Q: What is the target?

A: It is NapD from Alphaproteobacteria, a chaperone for periplasmic nitrate reductase.

Q: The binder is a 125-residue nanobody, and both chains are numbered sequentially, with no antibody numbering scheme.

Target: MSDPRWHVSSAVVTVADGAWQEVRRLVEAIDGVEVHGGDDTRLIVTIEGTSTGQLGDKLTEINLMEGVLAANMVFEHAEEPEETTCHST

Starting design: DVQLVESGGGLVQPGGSLRLSCAASGRTFSDNVMGWFRQAPGKAREFVVAIVSTGGTTDAVSLEGRFTISRDNAKNTVYLQINSLRPEDTAVYYCASLQLNFNFGFRLPESYDYWGQGTLVTVSS

Where does it sit?

A: All structures and binding effects here are computed predictions, not measurements. The site is a target helix ending at L64, the following loop, and a strand from L69 to M73. The binder's CDR3 runs along that strand, with F102 and F104 making backbone hydrogen bonds to it. Binder V52 and T58, in CDR2, rest on target L64.

Q: True or false: the G105T mutant binds less tightly than the starting design.

A: True, it is predicted to bind less tightly. Binder G105, in CDR3, only grazes target N63, L69 and A70, and with threonine no reliable pose emerges. There may be no room for a side chain, or the loop may need glycine's flexibility.

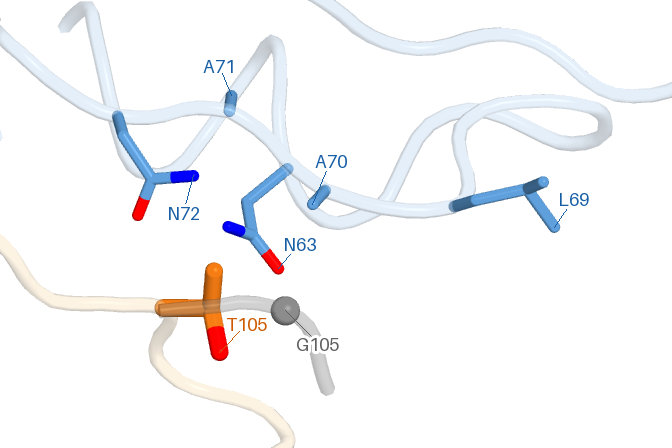
G105T beside target N63, L69 and A70, with the old side chain gray, the new one orange and target residues blue. Throughout, dashed lines are the polar contacts of just the one model drawn; a bond that most other predictions lack is treated as absent in the text.

Q: Does G105Y/F106A damage the interface?

A: Yes, predicted binding suffers, and the pose becomes uncertain. Tyrosine puts a ring at binder 105, while alanine removes the neighboring ring that lay against target T60, N63 and L64. Either could be responsible.

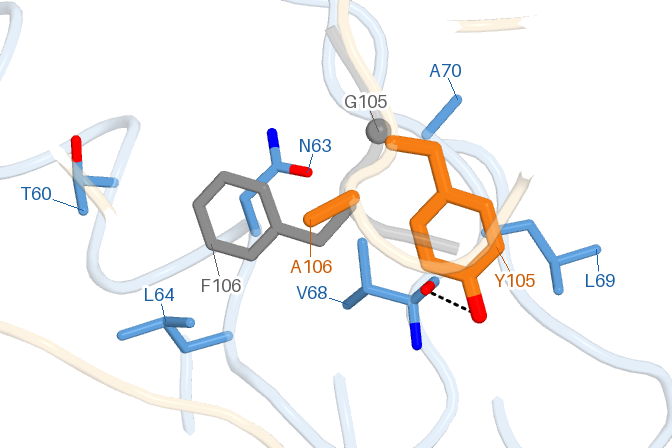
G105Y/F106A near target T60, N63, L64 and L69.

Q: Does N101G/F102W bind more tightly or more loosely than the starting design?

A: More tightly, in the prediction, so it becomes the best design so far. In CDR3, F102 touched only target M73. Tryptophan keeps that contact and its backbone hydrogen bond, and also reaches target T52, L55, G56 and F75. Binder N101 had no lasting contact, and glycine just brushes target L59. The larger ring probably covers a mostly nonpolar patch better, though the two substitutions are not separated.

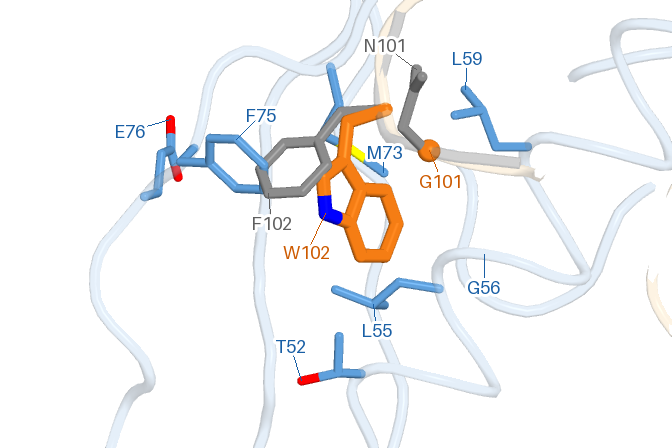
N101G/F102W with target T52, L55, G56, L59, M73 and F75.

Q: Is R107K an improvement over the best design so far?

A: Yes, a predicted improvement, and it is carried forward. In the preceding design, this CDR3 arginine lies against target L69. Lysine instead hydrogen-bonds to the backbone of target M65 and V68, and binder F104 gains a backbone hydrogen bond to target N72. The compact amino group may fit the loop's carbonyl oxygens better than arginine's broad, flat tip.

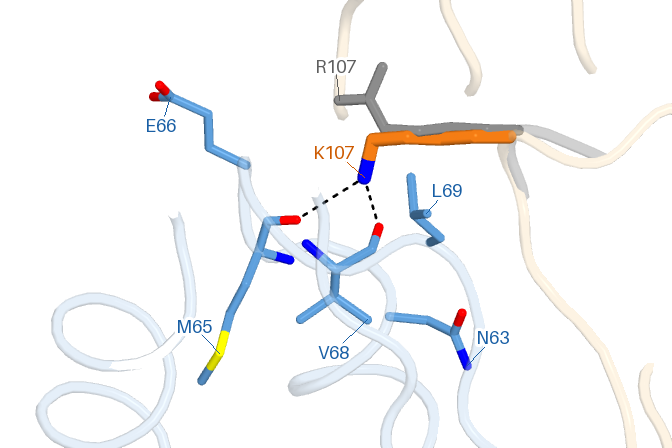
R107K with target M65, E66, V68 and L69.

Q: How does G105E/L108M look for binding?

A: Poor; computed binding deteriorates sharply, with no dependable pose. Both CDR3 residues had lightly touched target L69 and A70. A charged side chain replacing glycine is the likelier culprit, given G105T, but methionine may contribute.

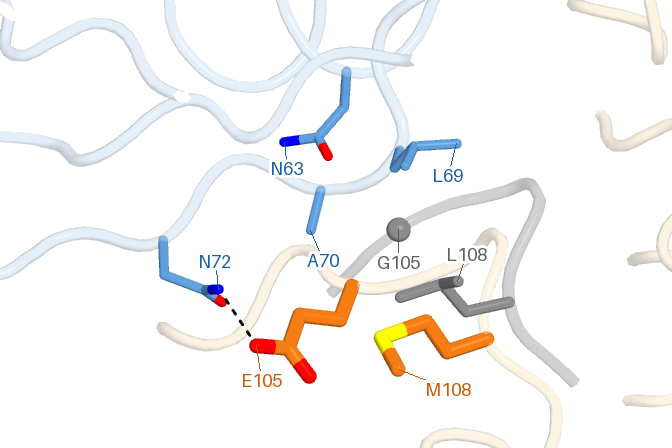
G105E/L108M near target N63, L69, A70 and N72.

Q: With F104T, is binding tightened or loosened?

A: Loosened, according to the prediction. This CDR3 position keeps its backbone hydrogen bonds to target N63, A71 and N72, but loses the ring's packing against L59 and N63. Binder N103 also loses contact with target N72. Backbone pairing apparently cannot make up for the missing hydrophobic bulk.

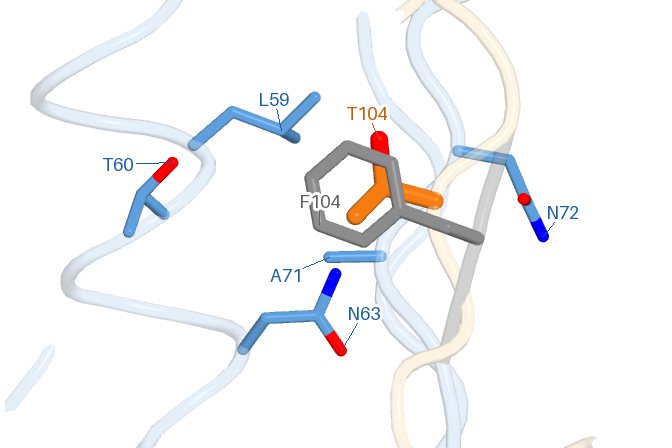
F104T with target L59, N63, A71 and N72.

Q: True or false: F104E/L108I binds less tightly than the best design so far.

A: True, far less tightly by prediction, and the binder has no convincing placement. Glutamate would put a charge where the ring met nonpolar target L59, which is probably costly. Isoleucine's effect beside target L69 and A70 cannot be separated from that.

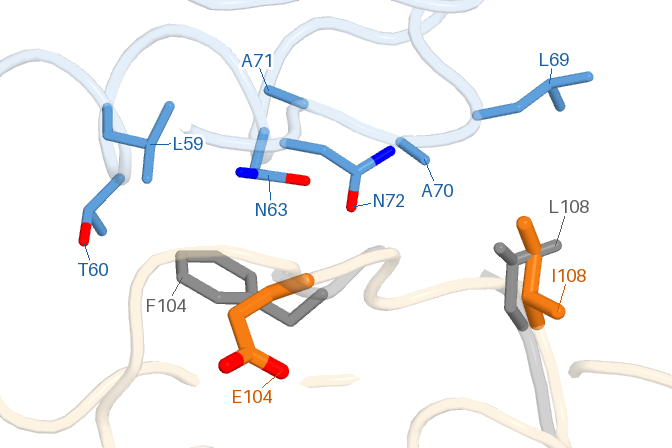
F104E/L108I near target L59, N63, L69 and A70.

Q: Does S53P/F106L harm the interface?

A: No, predicted binding benefits, and both substitutions are kept. At binder 106, leucine gives up phenylalanine's contact with target T60, stays against N63 and L64, and adds a backbone hydrogen bond to N63. Binder F104 loses its bond to target N72. Position 53, in CDR2, makes no stable contact before or after. Leucine may settle more snugly against the helix, or proline may stiffen CDR2.

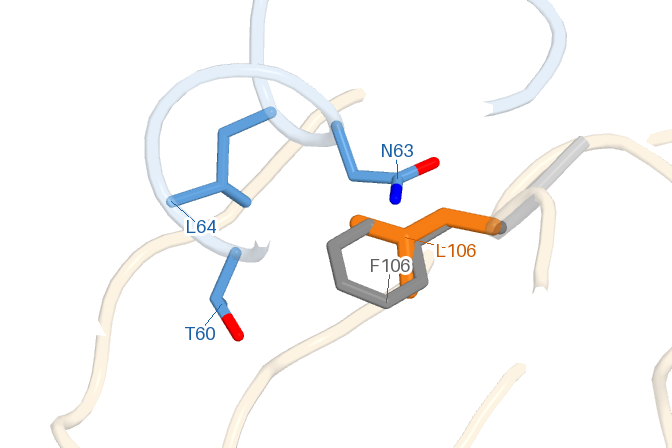
F106L with target T60, N63 and L64.

Q: Does G101I bind more tightly or more loosely than the best design so far?

A: Much more loosely, the prediction says. Isoleucine skims target L59 just as glycine did, while binder N103 gains a hydrogen bond to the target M73 backbone and binder F104 gains contact with target T60. These contacts do not explain the loss. A branched residue may strain CDR3 here.

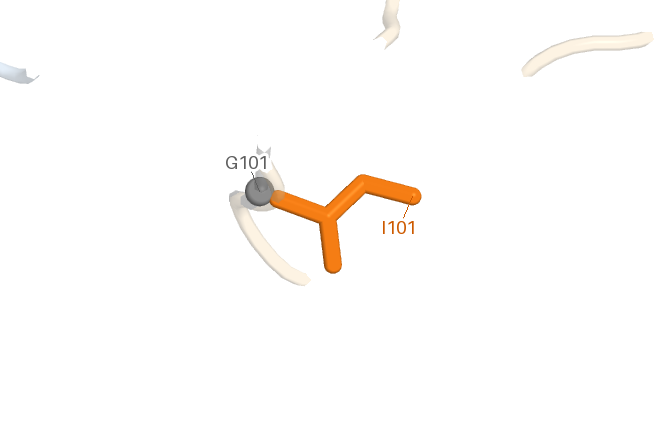
G101I, with no target residue close enough to be drawn.

Q: Is W102L/K107N an improvement?

A: No, it is a large predicted step backward, without a trustworthy pose. Leucine offers less surface than tryptophan to the patch around target L55 and M73. Asparagine is shorter than lysine and uncharged, so it may miss the backbone of target M65 and V68. Either loss could matter.

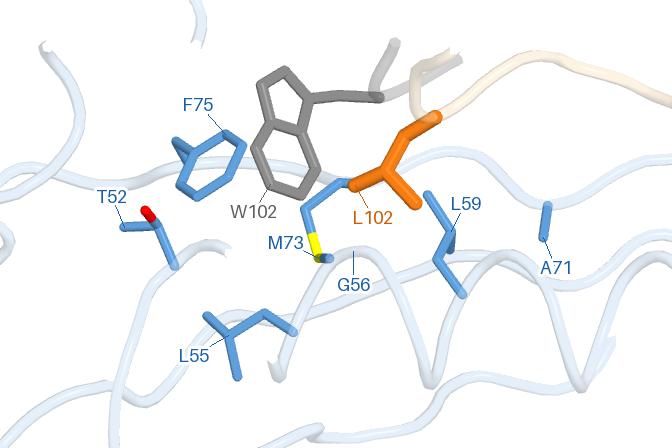
W102L laid onto the earlier design's pose, with target T52, L55, G56, M73 and F75.

Q: How does R27M/G105Y look for binding?

A: Poor; modelled binding falls steeply and the pose is unresolved. Binder R27, in CDR1, had no persistent target contact. Suspicion therefore falls on tyrosine crowding target N63, L69 and A70, in line with the other replacements of binder G105.

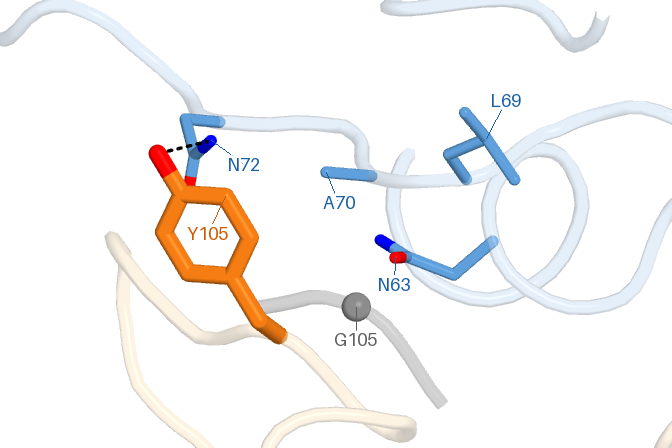
G105Y near target N63, L69, A70 and N72.

Q: With T58R/L108F, is binding tightened or loosened?

A: Greatly loosened, going by the prediction, with no clear docking position. Binder T58 had rested on target L64 and hydrogen-bonded to its backbone, a close approach that long arginine may not manage. Phenylalanine also adds bulk at binder 108, beside target L69, so the cause is ambiguous.

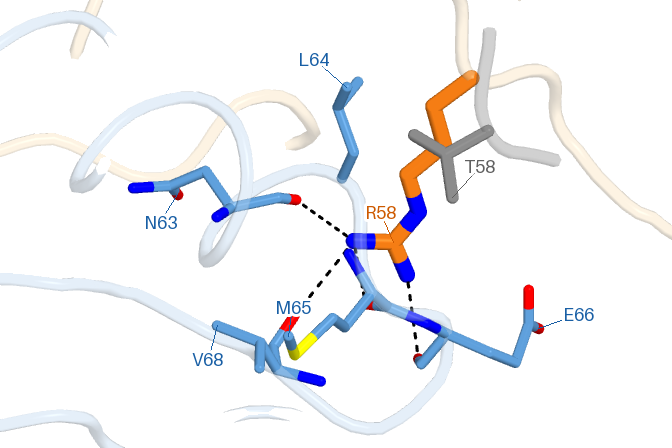
T58R near target N63, L64, M65 and E66.

Q: True or false: T58S/L108F binds less tightly than the best design so far.

A: True, it is expected to bind far less tightly. Serine preserves both of threonine's interactions with target L64, and phenylalanine presses on target L69, which leucine only brushed. However, binder F104 loses its backbone hydrogen bond to target N63. The ring, shared with the previous mutant, may displace CDR3, but it is never tried alone.

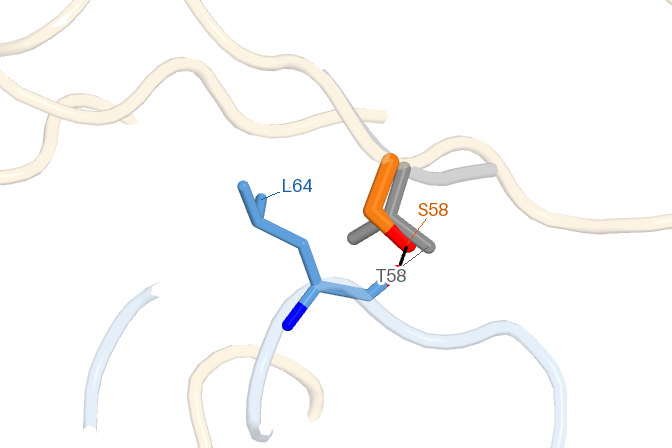
T58S with target L64.

Q: Does N103Y/L106I damage the interface?

A: Yes, predicted binding suffers badly. In CDR3, tyrosine lies against target N72 as asparagine did, and isoleucine still meets target N63 and L64. Yet binder 106 and F104 both lose their backbone hydrogen bonds to target N63. Isoleucine's branching near the backbone could shift the loop, as could tyrosine's bulk.

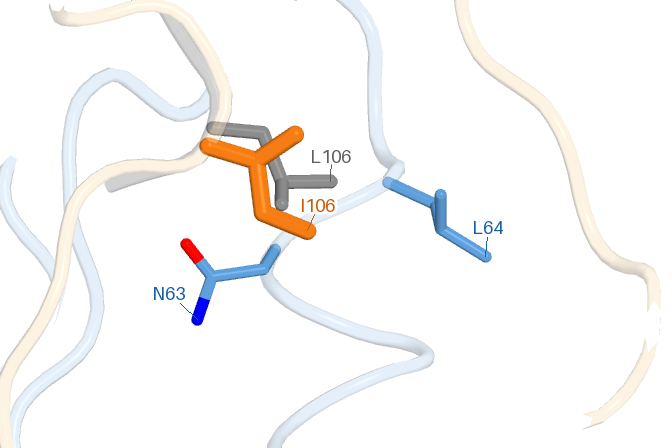
L106I with target N63 and L64.

Q: Does V52Y/W102T bind more tightly or more loosely than the best design so far?

A: Far more loosely, as modelled, and no credible pose remains. Tyrosine may be too large where binder V52 fits against target T60 and L64, while threonine could cover little of tryptophan's patch around target L55 and M73. Their shares of the loss are unknown.

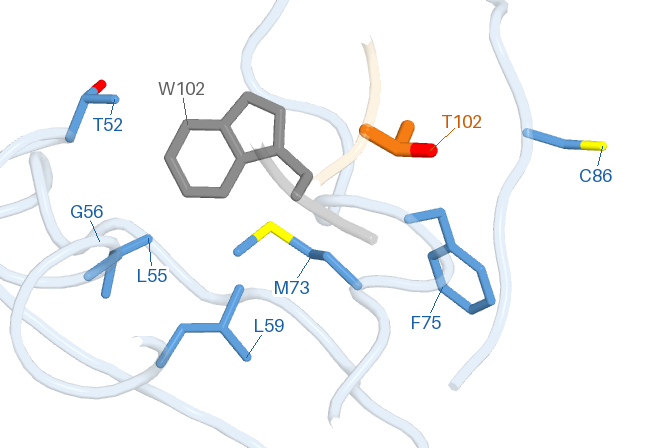
W102T near target T52, L55, G56, M73 and F75.

Q: Is V52L/G101W an improvement?

A: No, the prediction is a major step backward, again with an uncertain pose. Leucine lengthens the binder side chain facing target T60 and L64, and tryptophan replaces the glycine near target L59. After G101I, bulk at 101 is a plausible cause, leaving leucine's own effect open.

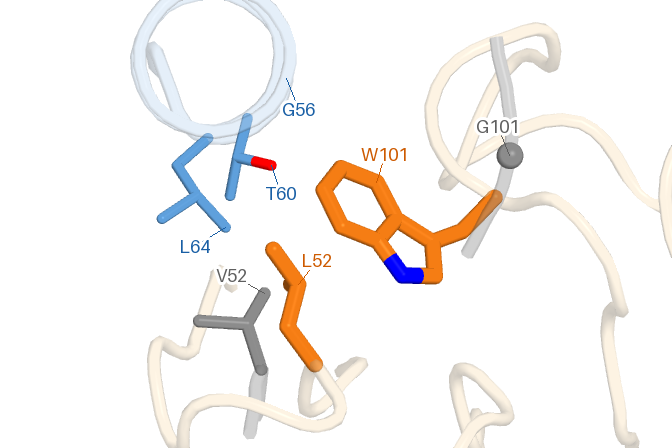
V52L/G101W near target G56, T60 and L64.

Q: How does N32D/V33A look for binding?

A: Promising; predicted binding improves, and both substitutions are kept. Neither CDR1 position holds a contact with the target before or after, although binder F104 now also packs against target T60. The added negative charge or the smaller side chain may adjust how the loops sit, but the contacts offer little explanation.

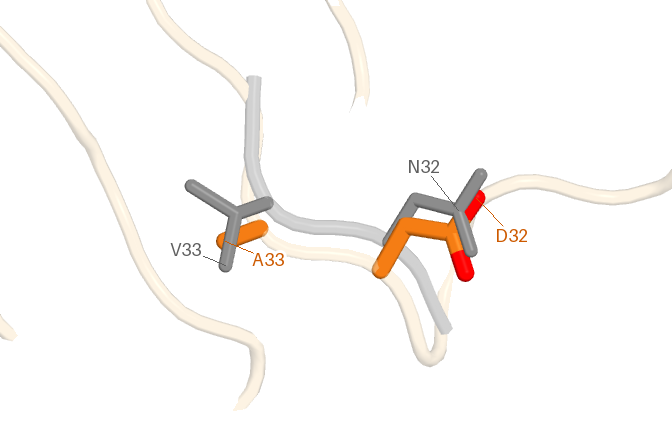
N32D/V33A, with no target residue close enough to be drawn.

Q: Which design is best overall?

A: The one carrying N32D/V33A/S53P/N101G/F102W/F106L/R107K. It is predicted to bind far better than the start, and its modelled interface is confident.

Final design: DVQLVESGGGLVQPGGSLRLSCAASGRTFSDDAMGWFRQAPGKAREFVVAIVPTGGTTDAVSLEGRFTISRDNAKNTVYLQINSLRPEDTAVYYCASLQLGWNFGLKLPESYDYWGQGTLVTVSS

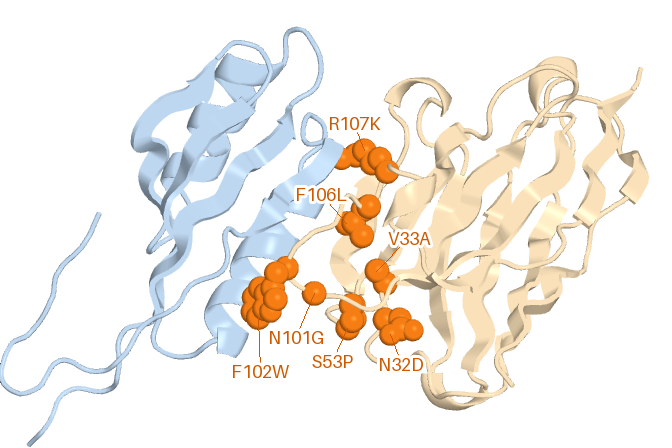
The final complex, with the target pale blue, the binder pale orange and side chains that differ from the start as orange spheres.

Q: What does this target want from a binder?

A: The predictions favor a CDR3 that pairs its backbone with target A71 and M73 while laying hydrophobic side chains against the helix. That means a large aromatic at binder 102, with tryptophan covering target T52, L55, G56 and M73, and phenylalanine at 104 against target L59, T60 and N63. Leucine at 106 meets target N63 and L64, and lysine at 107 bonds to the backbone of target M65 and V68.

In support, binder V52 and T58 hold target L64, framework V61 meets target E66, and binder N103 and L108 rest on target N72 and L69, respectively.

The predictions favor keeping glycine at binder 101 and 105, and disfavor a small polar residue at 104. With less certainty, because the substitutions come in pairs, they also argue against charge at 104, shrinking 102, enlarging 52 or 108, and disturbing the backbone hydrogen bonds to target N63.